# Shaping an antibody Fv against Clostridial hydrophobic W

The target is Clostridial hydrophobic W, a protein from Streptomycetaceae; the sequence used may represent one domain of it.

Target: MRKSPTMALAGALLALGSSLVGVGTARAAGSGQSGAGTAQAAANRVVCYEAHVAGIGWESAYSCNGAMAGTTGEGRAVEALRFVTVGMSGLCARAHVSTIGWQPWICVGDNATLEIGTTGQSLPIEAVEFQTQGGSVAANAHLSGYGWQGWVAGGRITVGTTGQNRSIEAIMVTP

Starting Fv: VH: EVQLVESGGGLVQPKGSLKLSCAASGFTFSDTEMNWVRQAPGKGLEWVARIRNKPYGYVTYYADSVKDRFTISRDDSQSMLYLQMNNLKTEDTAMYYCVRSNKTYWGQGTSVTVSS VL: DIQMTQSPASLSASVGETVTITCRASGNLLNKVAWFQQKQGKSPQLLVYNANTLDDGVPSRFSGSGSGTQYSLKINSLQPEDFGSYYCQHSTPDGLTFGGGTKLEIK

In silico complex, binder last:
Amino acid sequence: MRKSPTMALAGALLALGSSLVGVGTARAAGSGQSGAGTAQAAANRVVCYEAHVAGIGWESAYSCNGAMAGTTGEGRAVEALRFVTVGMSGLCARAHVSTIGWQPWICVGDNATLEIGTTGQSLPIEAVEFQTQGGSVAANAHLSGYGWQGWVAGGRITVGTTGQNRSIEAIMVTP
Amino acid sequence: EVQLVESGGGLVQPKGSLKLSCAASGFTFSDTEMNWVRQAPGKGLEWVARIRNKPYGYVTYYADSVKDRFTISRDDSQSMLYLQMNNLKTEDTAMYYCVRSNKTYWGQGTSVTVSS
Amino acid sequence: DIQMTQSPASLSASVGETVTITCRASGNLLNKVAWFQQKQGKSPQLLVYNANTLDDGVPSRFSGSGSGTQYSLKINSLQPEDFGSYYCQHSTPDGLTFGGGTKLEIK
């Protein structure tokens, strides 16, 4: 009934494409990082993303394949997200933005930047929908006042909520 | 006004150690990721190490050339960035810059010479 | 590992000319490319980030462009203060990679 403590699976399936995200981290050691077998499975499919975080702005480093973008325990909303994919035939996404509602779907091919949400307006993203051209995508979101909601996977998925005034504070996305 | 002031450079023998410091002011240090970047005399820029800020778990990253010899660290209460350099080699000779990631600012640099 | 090749390595130009410096990579840079100017004896200064965003206070004669594996810095109508070295930089989760640099000298 009570949710288990939400352990970030940030390293459970780290995309290692050409990146060693989290390999040297002592705090996140092993618990959220990719293993050898999972690195093989994700080698050709990559999703990378960065968050525009309230008070911080755009993150200086992007996260890939299950690594966390955004913050937890800080009370800081994600206001915008950028995505780039490789080996996935692109990605479609849209954000539900506080006071605005759902933005239109934006679809881009691999290697192009997909941006959703807003900047400079202090408007949180409350939910994100993803749609793939084939295969699946998985995501998890940390929600204000709630914590990690749990992983959702499929060809069209939604993380976050609408109509509850809950911002997304962090997100993890993996192919 | 943003300032990044490096110190602790100098002349050191091979296999020796040195600790560089960078004093930050003019911005909220704890909100930023920090880097060390070096430039050998007459050469280009080479990234050395990165440390993320507290909201991101203080995760560290290193260039392969310095991995296991150098340690980046920070003290947010004093707005200080550090680079502990061990087992120094002549190829570590460079100007070392303290660099804020977002929005990028470069310090003035501190010179390290590794020579016997 | 992504390899970055910056060209040209050196360039002579006159005040008033337009120059372009190019950074090419062995793999997709995900538009995470910055350009820096370094004057003799000084530390580098940011010009452009995220491929095409001009930093505050940078003259509009500078512009960045590109995507994927190729990025360029263009300087229109060179001024005396524009001579120096220029570097492209790619940012990854693991760290930073710099191009080899371009020395821009007065003709």
């Amino acid at each position: 009934m009570r949710k288990s403590p939400t352990m970030a699976l940030a390293g459970a399936l780290l995309a290692l494409g050409s990146s060693l995200v989290g390999v040297g981290t002592a705090r996140a050691a092993g618990s959220g990082q990719s293993g050898a077998g999972t690195a093989q499975a994700a080698a050709n499919r990559v999703v990378c993303y960065e968050a525009h975080v309230a008070g911080i702005g755009w993150e200086s480093a992007y996260s890939c394949n299950g690594a966390m973008a955004g913050t937890t325990g800080e009370g800081r909303a994600v206001e915008a997200l950028r995505f780039v994919t490789v080996g996935m035939s692109g990605l479609c996404a849209r954000a539900h933005v506080s006071t605005i509602g759902w933005q239109p779907w934006i679809c881009v091919g691999d290697n192009a930047t997909l941006e959703i949400g807003t900047t400079g307006q202090s408007l949180p993203i409350e939910a994100v929908e993803f749609q793939t051209q084939g295969g699946s995508v998985a995501a998890n979101a940390h929600l204000s006042g709630y914590g990690w909601q749990g992983w959702v996977a499929g060809g069209r998925i939604t993380v976050g909520t609408t109509g509850q005034n809950r911002s997304i504070e962090a997100i993890m996305v993996t192919p | 006004e943003v300032q990044l002031v490096e110190s602790g450079g100098g002349l050191v023998q091979p296999k020796g150690s040195l600790k560089l410091s960078c004093a930050a002011s003019g911005f909220t240090f704890s909100d930023t990721e920090m880097n060390w970047v070096r430039q050998a005399p007459g050469k280009g820029l080479e990234w050395v190490a990165r440390i993320r800020n507290k909201p991101y778990g203080y995760v560290t990253y290193y260039a392969d050339s310095v991995k296991d010899r150098f340690t980046i660290s920070r003290d947010d209460s004093q707005s200080m960035l550090y680079l502990q350099m061990n087992n120094l080699k002549t190829e570590d000779t460079a100007m070392y810059y303290c660099v804020r990631s977002n929005k990028t600012y470069w310090g003035q640099g501190t010179s390290v010479t590794v020579s016997s | 590992d992504i390899q970055m090749t910056q060209s040209p390595a050196s360039l002579s130009a006159s005040v008033g000319e337009t120059v372009t410096i190019t950074c090419r990579a062995s793999g997709n840079l995900l538009n995470k490319v910055a350009w820096f100017q370094q004057k003799q004896g000084k530390s580098p200064q940011l010009l452009v980030y995220n491929a095409n965003t001009l930093d505050d206070g940078v003259p509009s004669r500078f512009s960045g462009s590109g995507s994927g594996t190729q990025y360029s810095l263009k300087i229109n109508s060179l001024q005396p203060e524009d001579f120096g070295s220029y570097y492209c930089q790619h940012s990854t989760p693991d760290g930073l990679t710099f191009g080899g640099g371009t020395k821009l000298e007065i003709k």

The site combines target strand residues, including Cys48, Glu50, Ile56 and Trp58, with loop residues such as Glu59 to Tyr62, Glu74, Arg76 and Asn111 to Thr113.

Binder residues are marked HC (heavy chain) or LC (light chain) and numbered sequentially along each chain, not by an antibody scheme. All structures, and all effects of changes on binding, come from computation rather than measurement. Each round is built on and compared with the working design, the best one so far.

## LC CDR3 and HC CDR2

Round 1. The starting Fv cannot be placed reliably on the target, so LC Asp94 has no assignable contacts. What does LC D94I do?

Result: Computed binding goes down, and the change is dropped. The placement remains uncertain, leaving no contacts to explain the loss.

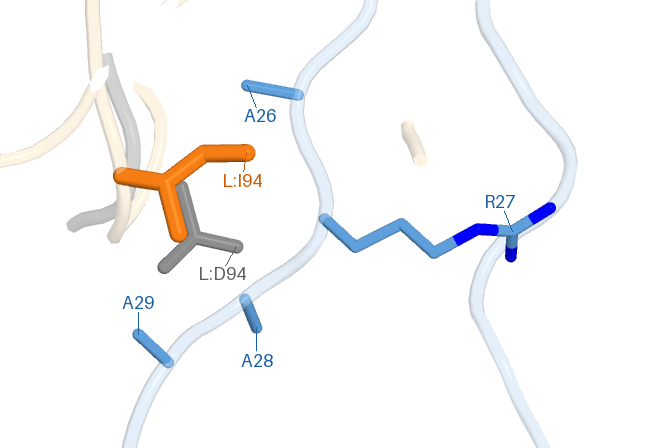
LC D94I near target Ala26 to Ala29, with the old side chain overlaid in gray, the new one in orange and target residues in blue. The close-ups each come from a single predicted structure, whose polar contacts are dashed; the text follows the consensus of the predictions, so the two can differ.

Round 2. HC Arg50 likewise has no assignable partner. How does HC R50Y fare?

Result: This change is expected to enhance affinity greatly, and it enters the working design. The Fv now has a credible pose, with HC Tyr50 hydrogen-bonding to target Ser60. A neutral aromatic ring may suit this spot better than a flexible, positive side chain.

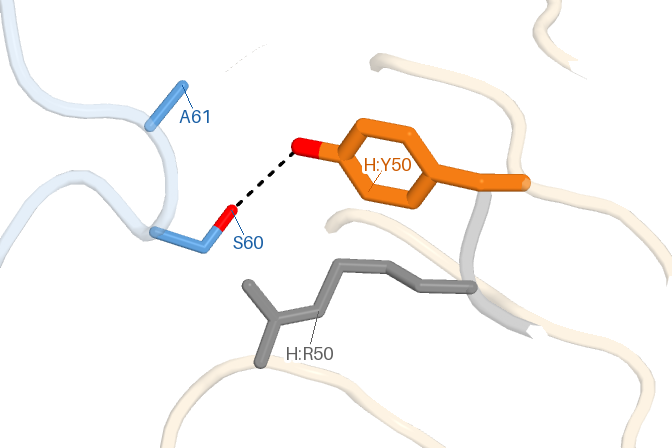
HC R50Y beside target Ser60 and Ala61.

Round 3. HC Pro55 rests against target Ile56 and Glu74, and LC Pro93 against target Tyr62. What follows from HC P55K + LC P93L?

Result: Computed binding falls sharply, so both prolines stay. The variant has no dependable placement. The rigid rings may shape their loops for contact, but the loss cannot be assigned to either change alone.

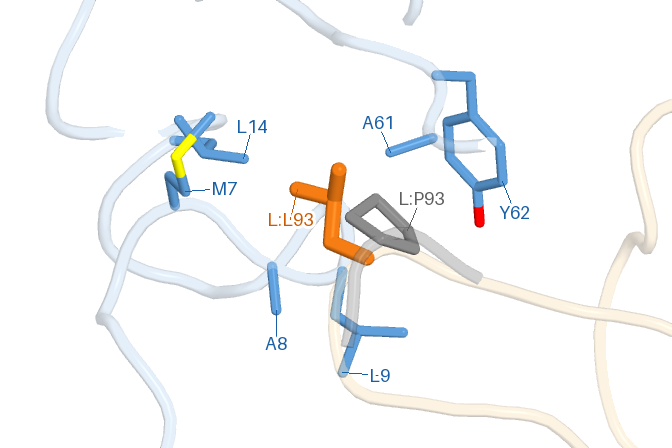
LC P93L laid onto the earlier pose, with target residues including Ala61 and Tyr62.

Round 4. What if LC P93K alone replaces the proline lying against target Tyr62?

Result: A large reduction in affinity is expected, and the change is set aside. The Fv shifts, LC Lys93 hydrogen-bonds to target Ser63 and the Met68 backbone, and LC Ser91 bonds to the target Ser60 backbone. These polar contacts apparently cannot replace the fit of proline against an aromatic ring.

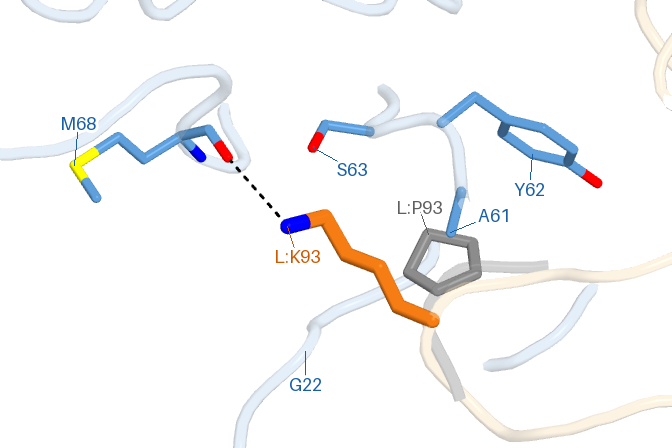
LC P93K with target Ala61, Tyr62, Ser63 and Met68.

## LC CDR1

Round 5. LC Lys32 lies against target Glu50 and Tyr62, forming a salt bridge with the glutamate, but also sits near the positive target Arg82. What does the charge reversal LC K32E bring?

Result: Computed binding drops steeply, and lysine is retained. In a shifted pose, LC Glu32 still touches target Tyr62 but is close to the negative target Glu50. Attraction to that glutamate probably matters more than repulsion from the arginine.

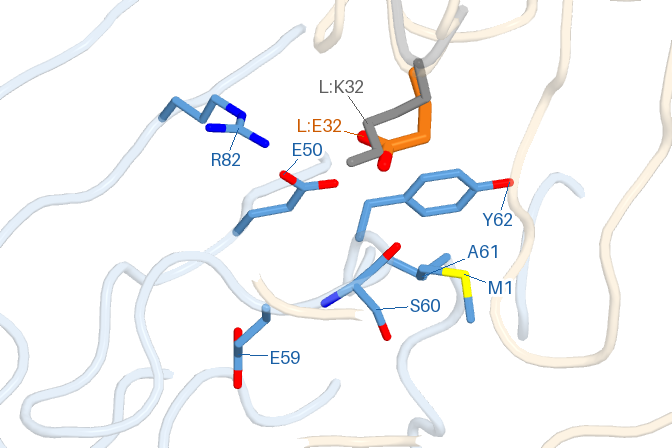
LC K32E with target Glu50, Tyr62 and Arg82.

Round 6. LC Leu30 nestles against target Cys48, Tyr62 and Val84. How does LC L30P compare?

Result: It is expected to reduce affinity greatly and is discarded. No reliable pose emerges. Proline probably covers this hydrophobic patch less well than leucine and may also distort the loop.

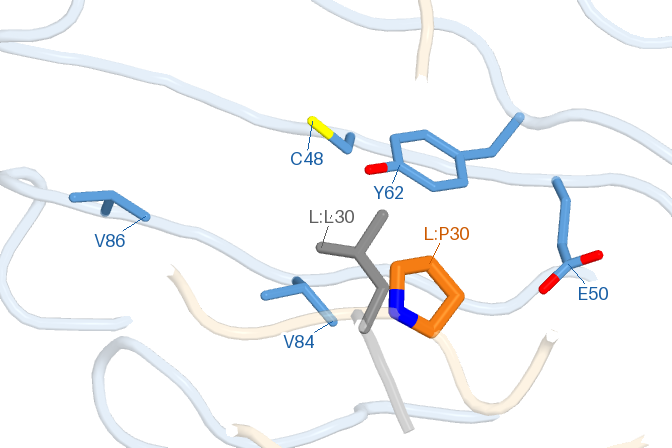
LC L30P with target Cys48, Tyr62 and Val84.

## Around target Ser60, Ala61 and Tyr62

Round 7. HC Glu33, in CDR1, hydrogen-bonds to target Ser60. What happens when HC E33D shortens it by one carbon?

Result: Computed binding goes up greatly, and the change is carried forward. HC Asp33 keeps the hydrogen bond and also fits against target Ser60. As the pose adjusts, HC Asp31 meets target Ile56 and HC Asn102 meets target Ser60. The shorter side chain plausibly lets the heavy chain settle closer.

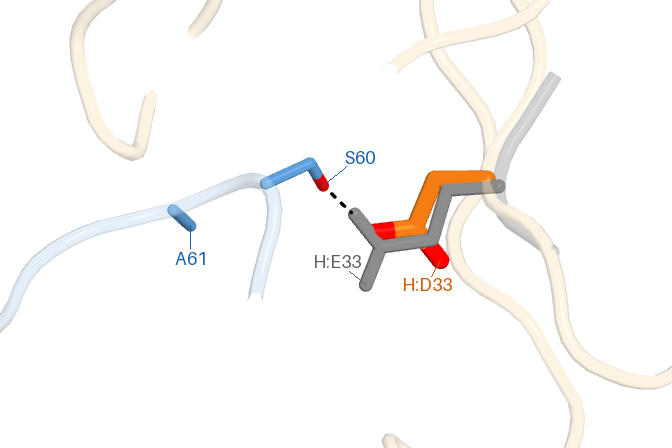
HC E33D beside target Ser60 and Ala61.

Round 8. HC Tyr50 hydrogen-bonds to target Ser60. What comes of HC Y50S, which offers a hydroxyl without the ring?

Result: Computed binding goes far down, so tyrosine stays. The Fv moves, and HC Ser50 makes no lasting target contact. Serine is probably too small to reach the target or fill the vacated space.

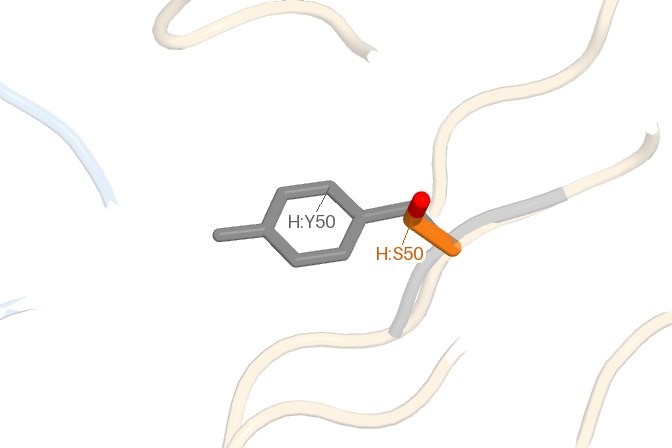
HC Y50S, with no target residue near enough to draw.

Round 9. LC Thr92 only grazes target Tyr62. What is the effect of LC T92G?

Result: The change is expected to reduce affinity and is not kept. LC Gly92 still grazes target Tyr62, which LC His90 now contacts in an altered pose. The contacts do not explain the loss, though glycine may loosen the loop.

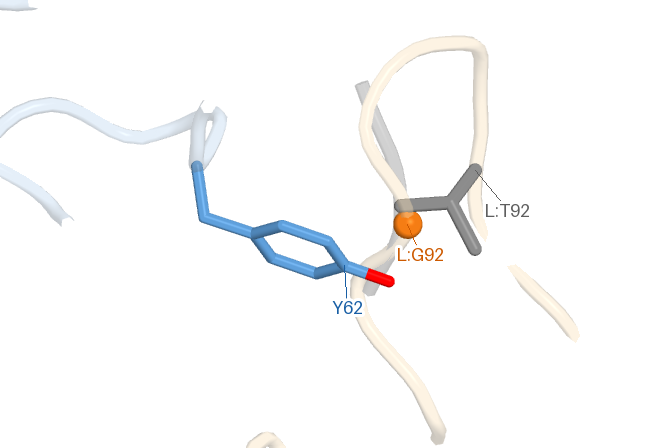
LC T92G beside target Tyr62.

Round 10. HC Tyr50 bonds to target Ser60, while HC Arg52 brushes target Ser60 and Ala61. Where does HC Y50W + HC R52K lead?

Result: Computed binding holds about level, and the working design is unchanged. HC Trp50 lies against target Ser60 and Ala61, and HC Lys52 brushes the alanine. HC Tyr56 gains contact with target Gly70, while HC Asn102 loses its packing against target Ser60. Aromatic bulk may matter more than the hydrogen bond, although the two changes could be offsetting each other.

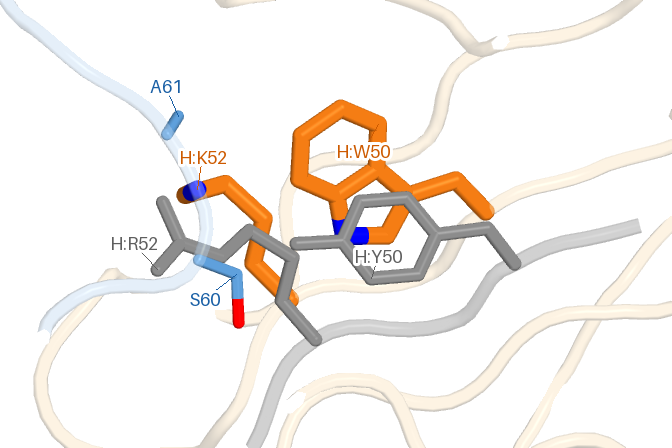
HC Y50W + HC R52K with target Ser60 and Ala61.

Round 11. HC Arg52 touches target Ser60 and Ala61 only lightly. How does HC R52I turn out?

Result: Computed binding falls heavily, and arginine remains. The Fv can no longer be placed with confidence. Such light contacts do not explain this; the position may need a long, positive side chain or tolerate branching poorly.

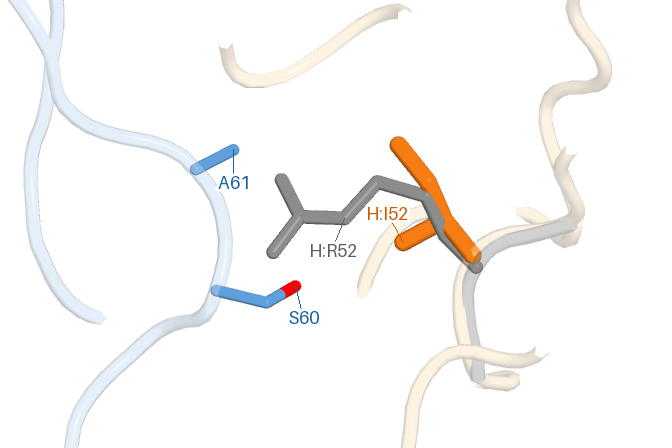
HC R52I laid onto the earlier pose near target Ser60 and Ala61.

## The CDR3 loops and HC CDR1

Round 12. Neither LC Leu96 nor LC Thr97 consistently touches the target. What does LC L96W + LC T97Y do?

Result: The pair is expected to enhance affinity, and both changes join the working design. Neither new ring holds a target contact. Elsewhere, LC Thr92 settles against target Tyr62, and HC Tyr50 loses its hydrogen bond to target Ser60. The benefit is probably indirect, perhaps through loop support, and cannot be credited to either change alone.

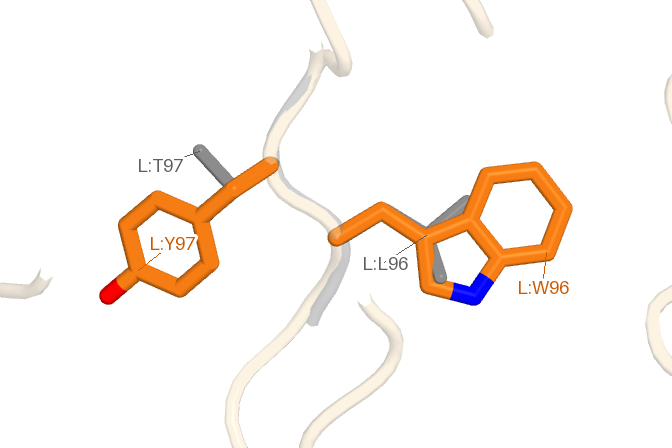
LC L96W + LC T97Y, with no target residue close enough to show.

Round 13. HC Asp33 fits against target Ser60 and hydrogen-bonds to it. What happens when HC D33N removes its charge?

Result: Computed binding goes down sharply, so aspartate is kept. HC Asn33 retains the hydrogen bond but loses the close packing as the Fv shifts. Together with round 7, this suggests that both short length and negative charge matter.

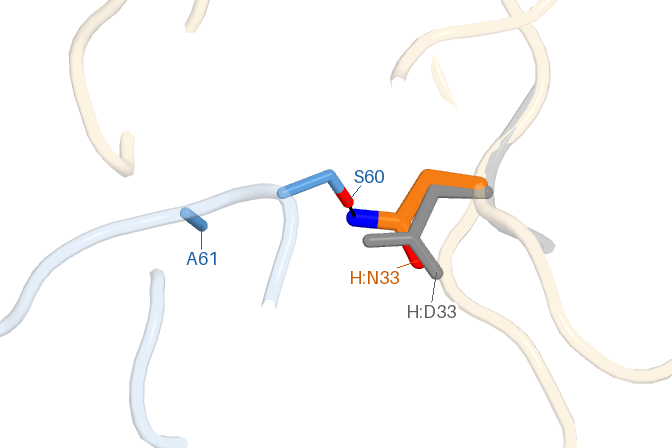
HC D33N near target Ser60 and Ala61.

Round 14. LC Pro93 still rests on target Tyr62. How does LC P93T fare?

Result: Reduced affinity is expected, and proline stays. The pose moves, LC Thr93 contacts target Ala61 instead, and LC Thr92 loses its packing against target Tyr62. Proline again seems to hold this loop against the tyrosine.

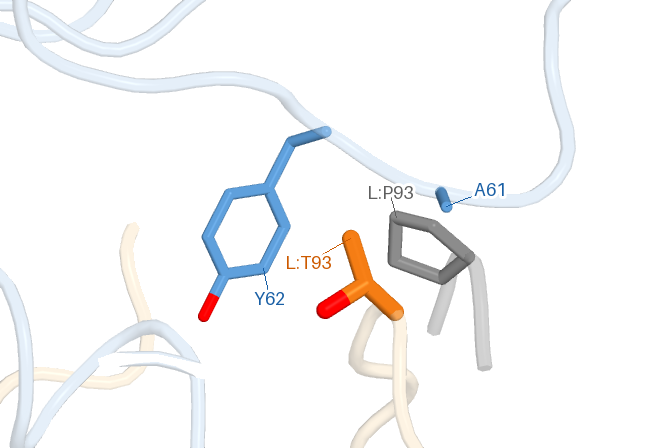
LC P93T with target Ala61 and Tyr62.

Round 15. HC Ser101, in CDR3, just reaches target Ser60. What follows from HC S101G?

Result: Computed binding is essentially unchanged, and the working design keeps serine. HC Gly101 still skims target Ser60, while a shift brings HC Tyr56 against target Ile56. The side chain of HC Ser101 appears to contribute little.

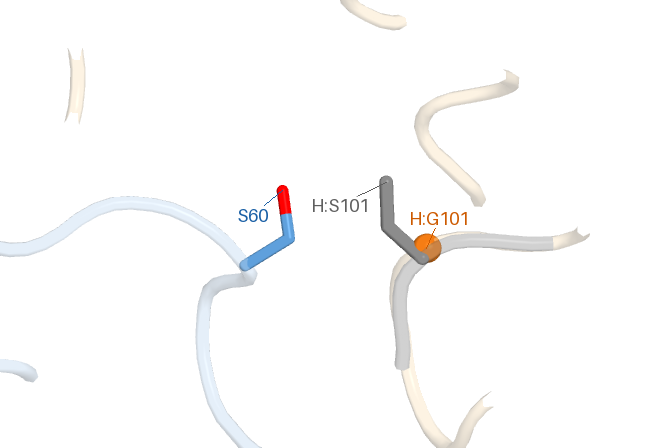
HC S101G beside target Ser60.

## The whole interface

The best design overall carries HC E33D + HC R50Y + LC L96W + LC T97Y. Its computed binding is far above that of the starting Fv, and its interface is predicted with confidence.

Final Fv: VH: EVQLVESGGGLVQPKGSLKLSCAASGFTFSDTDMNWVRQAPGKGLEWVAYIRNKPYGYVTYYADSVKDRFTISRDDSQSMLYLQMNNLKTEDTAMYYCVRSNKTYWGQGTSVTVSS VL: DIQMTQSPASLSASVGETVTITCRASGNLLNKVAWFQQKQGKSPQLLVYNANTLDDGVPSRFSGSGSGTQYSLKINSLQPEDFGSYYCQHSTPDGWYFGGGTKLEIK

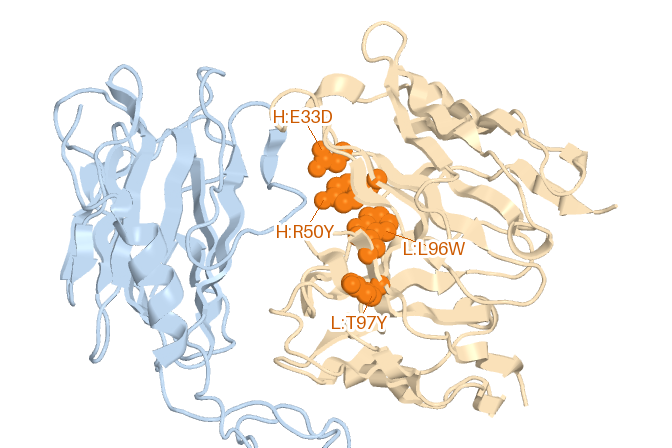
The final complex, with the target in pale blue, the binder in pale orange and side chains that differ from the start as orange spheres.

On the light chain, the predictions favor surrounding target Tyr62 with hydrophobic LC Leu30, LC Thr92, rigid LC Pro93 and positive LC Lys32, which also pairs with target Glu50. LC Trp96 and LC Tyr97, tested only together, appear to help indirectly. Near target Ser60, the preference is for short, acidic HC Asp33, an aromatic ring at HC position 50 and probably a long, positive residue at HC position 52.

Other modelled contacts are not tested individually. HC Asp31 forms a salt bridge with target Arg76, and HC Pro55 rests on target Ile56 and Glu74. Hydrogen bonds join HC Tyr56 to target Glu59, HC Asn102 to the target Trp58 backbone, LC Asn28 to target Asn111, and LC Asn31 to target Thr113 and the Asn111 backbone.

The predictions disfavor placing an acid opposite target Glu50, replacing LC Pro93, lengthening or neutralizing HC Asp33, and shrinking HC Tyr50 to serine. They also argue against proline at LC position 30, glycine at LC position 92 and isoleucine at HC position 52.